# Fitting a helical minibinder to a copper(I)-binding protein

The starting design, a 68-residue minibinder, rested its third helix against the strands of a copper(I)-binding protein from Demequina, with its second helix alongside. All structures and effects on binding described here were computed, not measured.

Target: MKLTARAIPLAAVAVLATGCSAVNPITTQQAYDASDGVSIEIGEVTGLNLLVITEAEGAPAVLTGSLRNAGDEDATVAASVDGASIVTVEIPAGQTVRLGGEEGETHVTGTSTAAPGLLQEVILQTQDQGQIVESVPVLDGTLPEYAPELDNL

Starting binder: SPEAEYERLRRRVDAVAAYASPEIRERLERFLRELLERGGRVSARRRREFLVIVGFLESLRARALAAQ

Binder residues V52, I53, F56 and L57 covered a largely nonpolar patch around target A78, I86 and I123. At the rim, binder R48 paired with target E90, R27 and E49 hydrogen-bonded to target T88, and S59 and R63 reached target Q125 and Q131.

## The central patch and its flanks

The first variant, I24→T with F56→L, ranked better. On helix 3, leucine kept phenylalanine's packing against target A78, I86, I123 and Q125 while giving up S80 and a backbone hydrogen bond to Q131. On helix 2, threonine only grazed target I86, which binder I53 now touched. The patch may suit a less bulky side chain, though neither swap was tested alone. This became the working design.

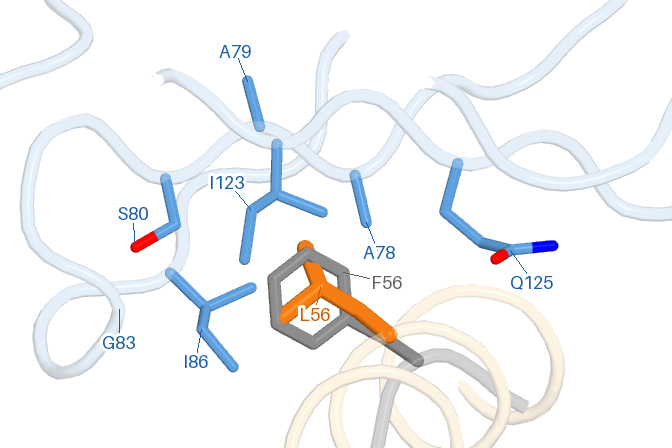
F56→L beside target A78, I86, I123 and Q125, with the old side chain gray, the new one orange and target residues blue. In every panel, a dashed line is a polar contact in that particular model; some don't hold up in repeat predictions, and the text doesn't count them.

R45→S, V52→I and L60→F together were predicted to be very damaging. Serine lost the salt bridge to target E90, and isoleucine lost target A78 and T126. Phenylalanine reached more of the target, including S80, G83 and I86, but the binder shifted and its R48 also parted from target E90.

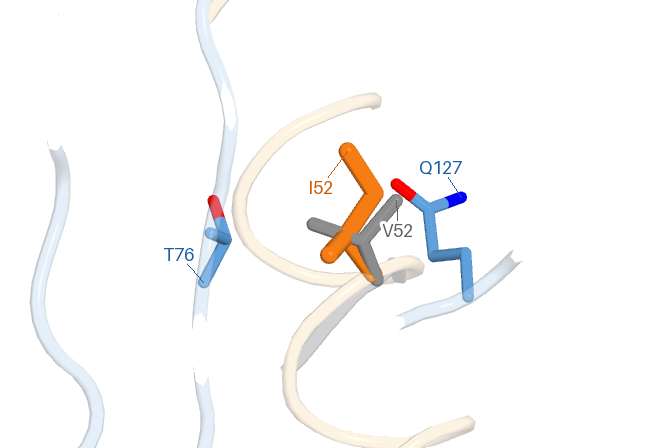
V52→I near target T76 and Q127, with the old binder laid onto the new pose.

A variant carrying V52→I, L56→K and R63→Y ranked far worse and could not be placed reliably. Lysine put a charge where leucine had met nonpolar side chains, a likely cost, and tyrosine could not replace the salt bridge R63 had formed with target E121.

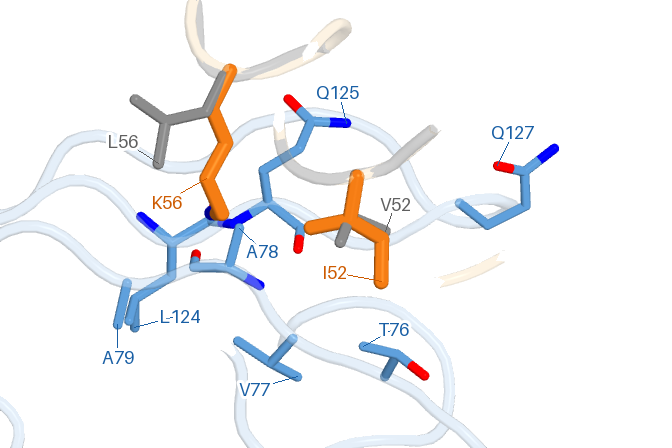
L56→K and V52→I, overlaid on the earlier pose, near target T76, A78 and Q125.

S21→Y, V52→T and R63→Q were expected to give a much weaker binder. Its position was uncertain, but threonine may have been too polar for valine's place beside target A78. Glutamine also removed the charge facing target E121, while tyrosine added bulk to a binder loop near target A84.

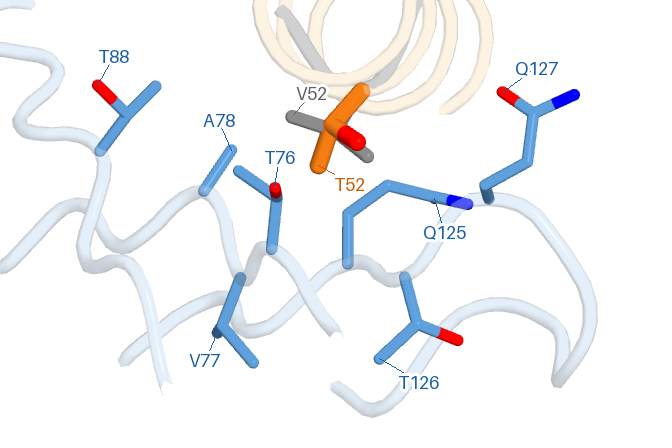
V52→T, overlaid on the earlier pose, near target T76, A78 and Q127.

With E49→K and L56→F, the modelled interaction got weaker. Lysine removed a negative charge near target E90 but made no salt bridge, and glutamate's hydrogen bond to target T88 disappeared. Phenylalanine regained target S80 and Q131, while binder R63 lost target E121 and V133.

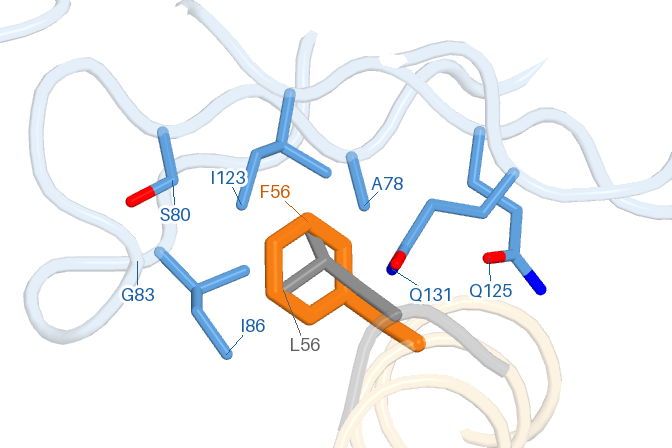
L56→F among target A78, S80, I86 and I123.

The pair R48→K and L56→I was predicted to be strongly deleterious, and no dependable pose emerged. Both swaps look conservative, yet lysine may not bridge target T76 and E90 as arginine did, and isoleucine branches closer to the backbone than leucine.

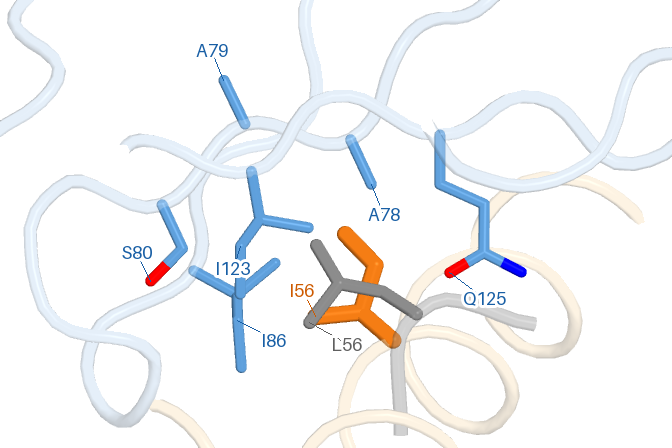
L56→I beside target A78, I86 and I123.

L56→Q with R63→G ranked far worse, leaving the binder's placement unresolved. Glutamine brought a polar amide to the nonpolar patch. Glycine removed the side chain that had met target E121 and V133, and may have loosened the helix.

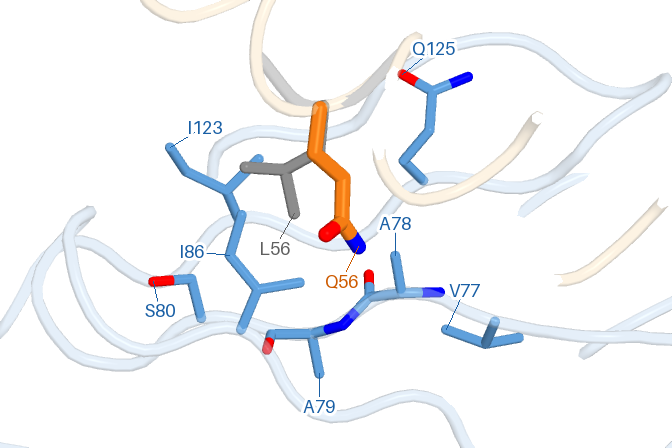
L56→Q, overlaid on the earlier pose, near target A78, I86 and I123.

Combining R48→H, I53→P and S59→M was predicted to be highly damaging, again without a trustworthy pose. Proline probably disrupted helix 3 where isoleucine had lain against target I86 and T88. Histidine lacked arginine's reach toward target E90, and methionine lacked the hydroxyl that serine had offered target Q131.

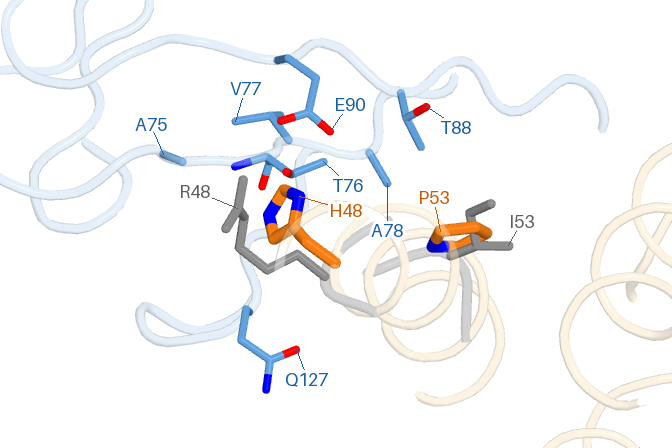
R48→H and I53→P, overlaid on the earlier pose, near target T76, T88 and E90.

## Around target G83, Q125 and T88

G55→E, S59→N and L60→R were together predicted to be advantageous. Glutamate packed against target Q125, which glycine had scarcely reached, and asparagine hydrogen-bonded to it. Arginine traded leucine's contact with target I123 for a hydrogen bond to the target G83 backbone, and binder S21 engaged target A84. These polar contacts may have outweighed the loss of binder R48's salt bridge and R27's bond to target I86. All three swaps entered the working design.

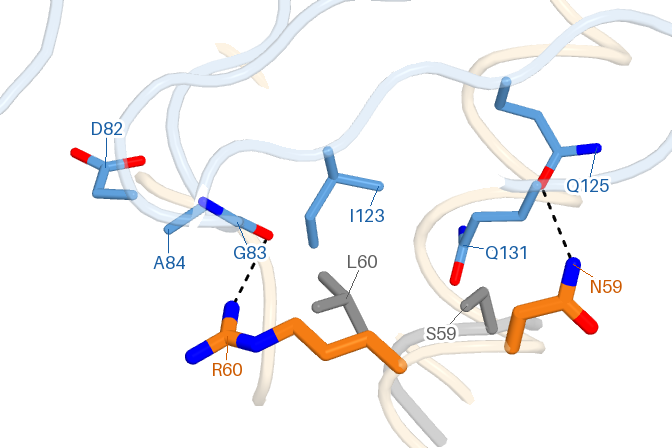
L60→R and S59→N near target G83, A84, Q125 and Q131.

The variant with E55→L, L56→Y and L57→F ranked far worse. Leucine added target Q127, tyrosine reached target S80 and hydrogen-bonded to G83, and phenylalanine added target A84. These gains do not explain the result, although neighbouring aromatic rings might have crowded the patch.

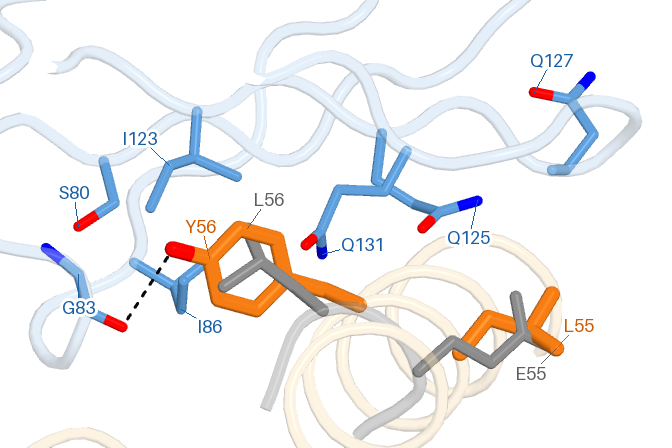
L56→Y and E55→L near target G83, I86, Q125 and Q127.

R27→D, E49→L and R60→E were predicted to be neutral overall. Binder positions 27 and 49 now made no hydrogen bond to target T88, although leucine kept glutamate's packing there without its repulsion from target E90. Binder E60 exchanged the bond to target G83 for one to Q131. Gains and losses may have cancelled, and the swaps were not kept.

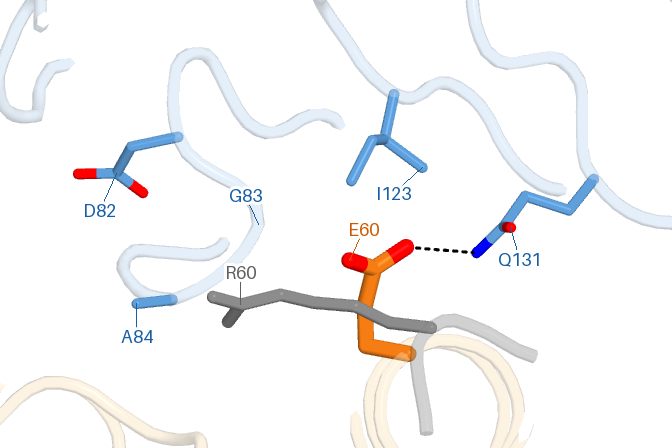
R60→E beside target G83, I123 and Q131.

After R27→A, R48→Y and R63→K, the modelled interaction became much weaker. Lysine preserved the hydrogen bond to target Q131, but alanine lost the one to T88 and tyrosine the one to T76. Losing those rim contacts together, with little in return, is a plausible cause.

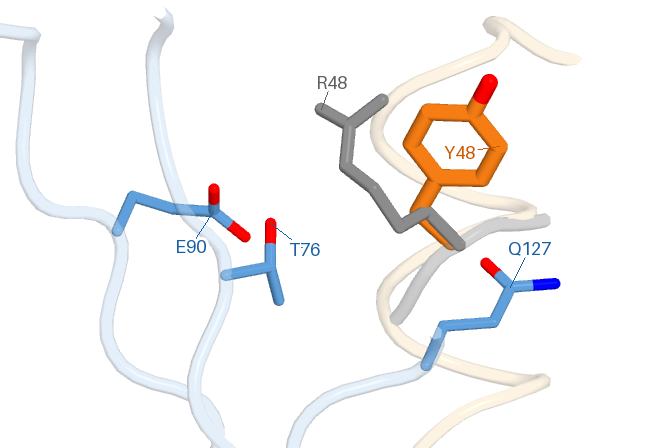
R48→Y near target T76, E90 and Q127.

## From target T76 to the A84 loop

R45→Q, V52→L and L56→V were expected to make a stronger binder. The longer L52 added target T76 and Q125, while the shorter V56 released target A78 but kept I86, I123 and Q125. Glutamine traded the salt bridge with target E90 for a hydrogen bond to T76, which binder R48 vacated. Moving bulk one turn along the helix may have improved the fit, though no swap can be credited alone. All were carried forward.

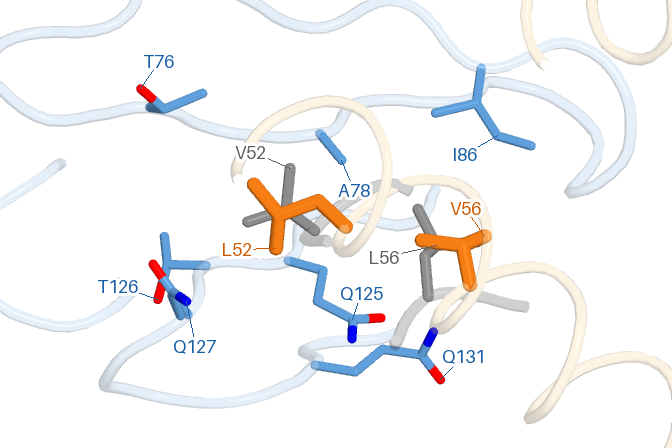
L56→V and V52→L against target T76, A78, I86 and Q125.

S21→T, T24→E and E49→H ranked far worse, with no clear placement on the target. Binder S21 and T24 had hydrogen-bonded along target A84, S85 and I86, a close approach that may leave little room for larger residues. Histidine also changed the shape presented to target T88.

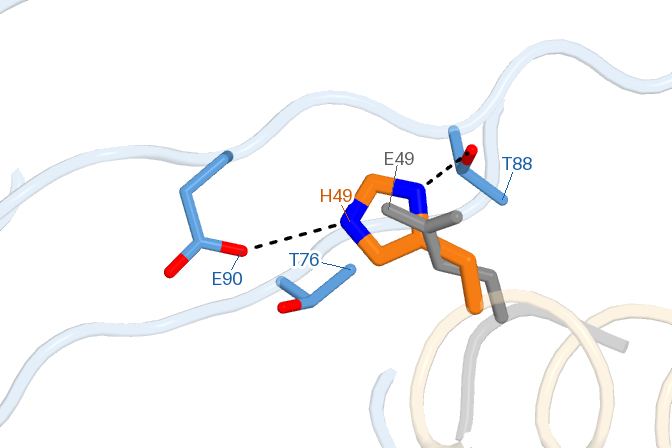
E49→H near target T76, T88 and E90.

The swaps T24→N, Q45→N and N59→Y were predicted to be severely deleterious. Binder N24 kept the hydrogen bond to target I86 but lost A84, and S21 lost its bond to target S85. Binder N45 switched from target T76 to E90, while tyrosine spread over target I123, Q131 and V133. The disturbed loop bonds may have mattered more than the added packing.

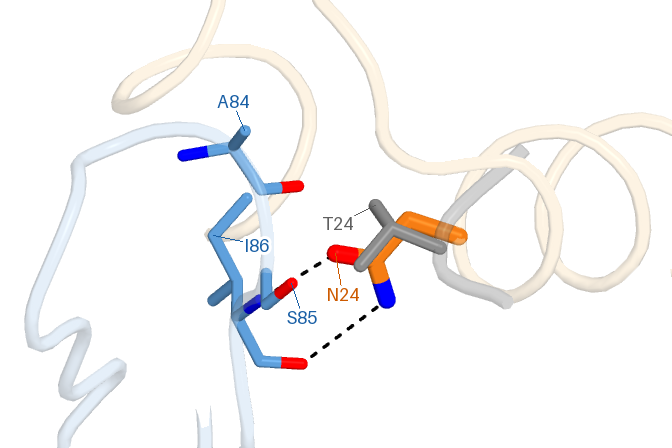
T24→N beside target A84, S85 and I86.

Q45→E with R60→Q was predicted to be tolerated, ranking about level. Glutamate lost target T76, and glutamine gave up arginine's bond to the target D82 backbone while lying against G83 and I123. Binder N59 took over from E55 in bonding to target Q125, suggesting an adaptable rim. The working design stayed unchanged.

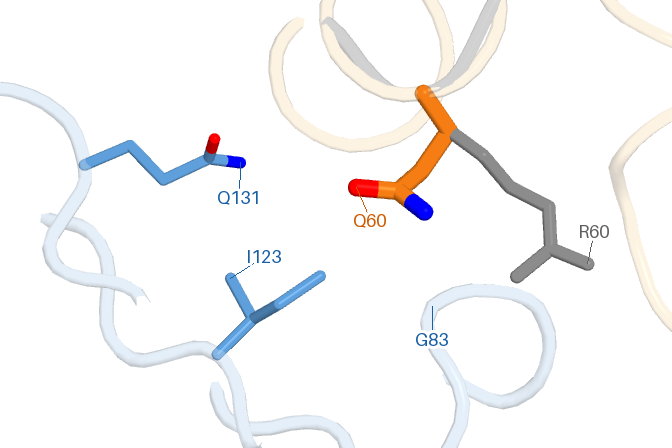
R60→Q near target G83, I123 and Q131, with the old binder laid onto the new pose.

A variant combining E49→D, E55→L and V56→D was expected to be a far weaker binder, and its pose was uncertain. Burying aspartate against target I86 and I123 would probably be costly. Leucine could not keep glutamate's hydrogen bond to target Q125, and binder D49 had less reach toward target T88.

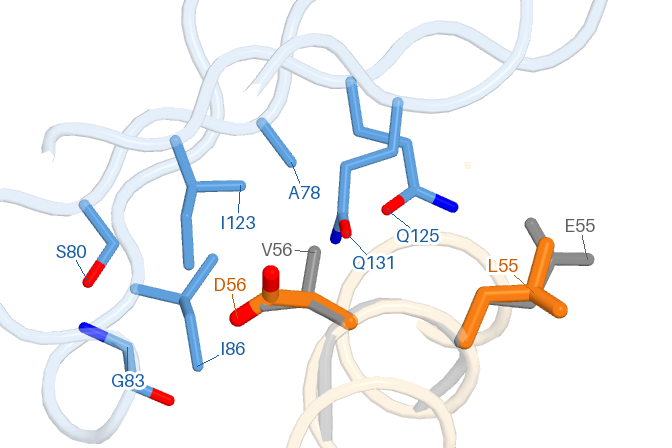
E55→L and V56→D, overlaid on the earlier pose, near target I86, I123 and Q125.

A20→E, Q45→R and V56→I ranked far worse, with no reliable contacts to explain why. Arginine had been accommodated at binder position 45 before, so suspicion falls more on the new loop charge near target A84 or on isoleucine's fit against target I86 and I123.

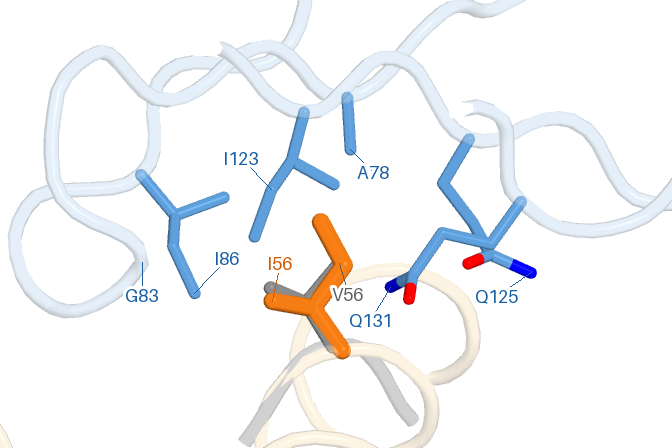
V56→I among target A78, I86, I123 and Q125.

## The whole interface

The best design carried I24→T, R45→Q, V52→L, G55→E, F56→V, S59→N and L60→R. It ranked far better than the start, and its interface was predicted with confidence.

Final binder: SPEAEYERLRRRVDAVAAYASPETRERLERFLRELLERGGRVSAQRRREFLLIVEVLENRRARALAAQ

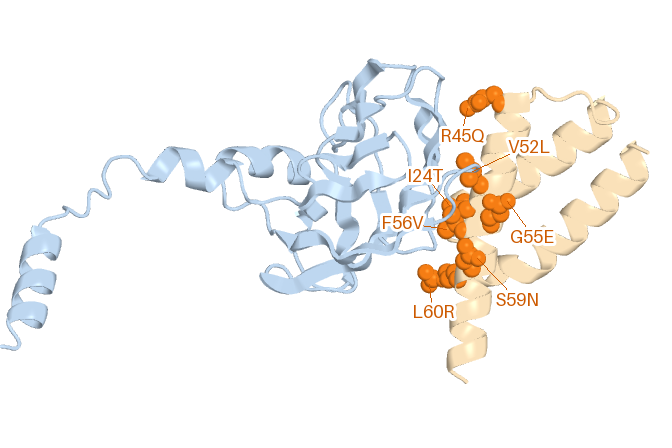
The final complex, with the target pale blue, the binder pale orange and side chains that differ from the start as orange spheres.

Because swaps always came in groups, preferences at single positions remain inferences. The predictions favored an aliphatic centre on the binder: leucine at 52 paired with valine at 56, supported by I53 and L57, over target A78, I86 and I123. Around it, they favored small hydroxyl-bearing residues at binder 21 and 24 for the target's A84–I86 loop, and polar side chains at 55, 59 and 60 facing target Q125, Q131 and the G83 loop. Arginine remained at binder 48 and 63 in every improved design, whereas 27, 45, 49 and 60 accepted some changes.

The predictions disfavored variants with charged, polar or aromatic residues or isoleucine at binder 56, isoleucine or threonine at 52, proline within helix 3, or larger side chains at 20, 21 and 24 against the target's loop.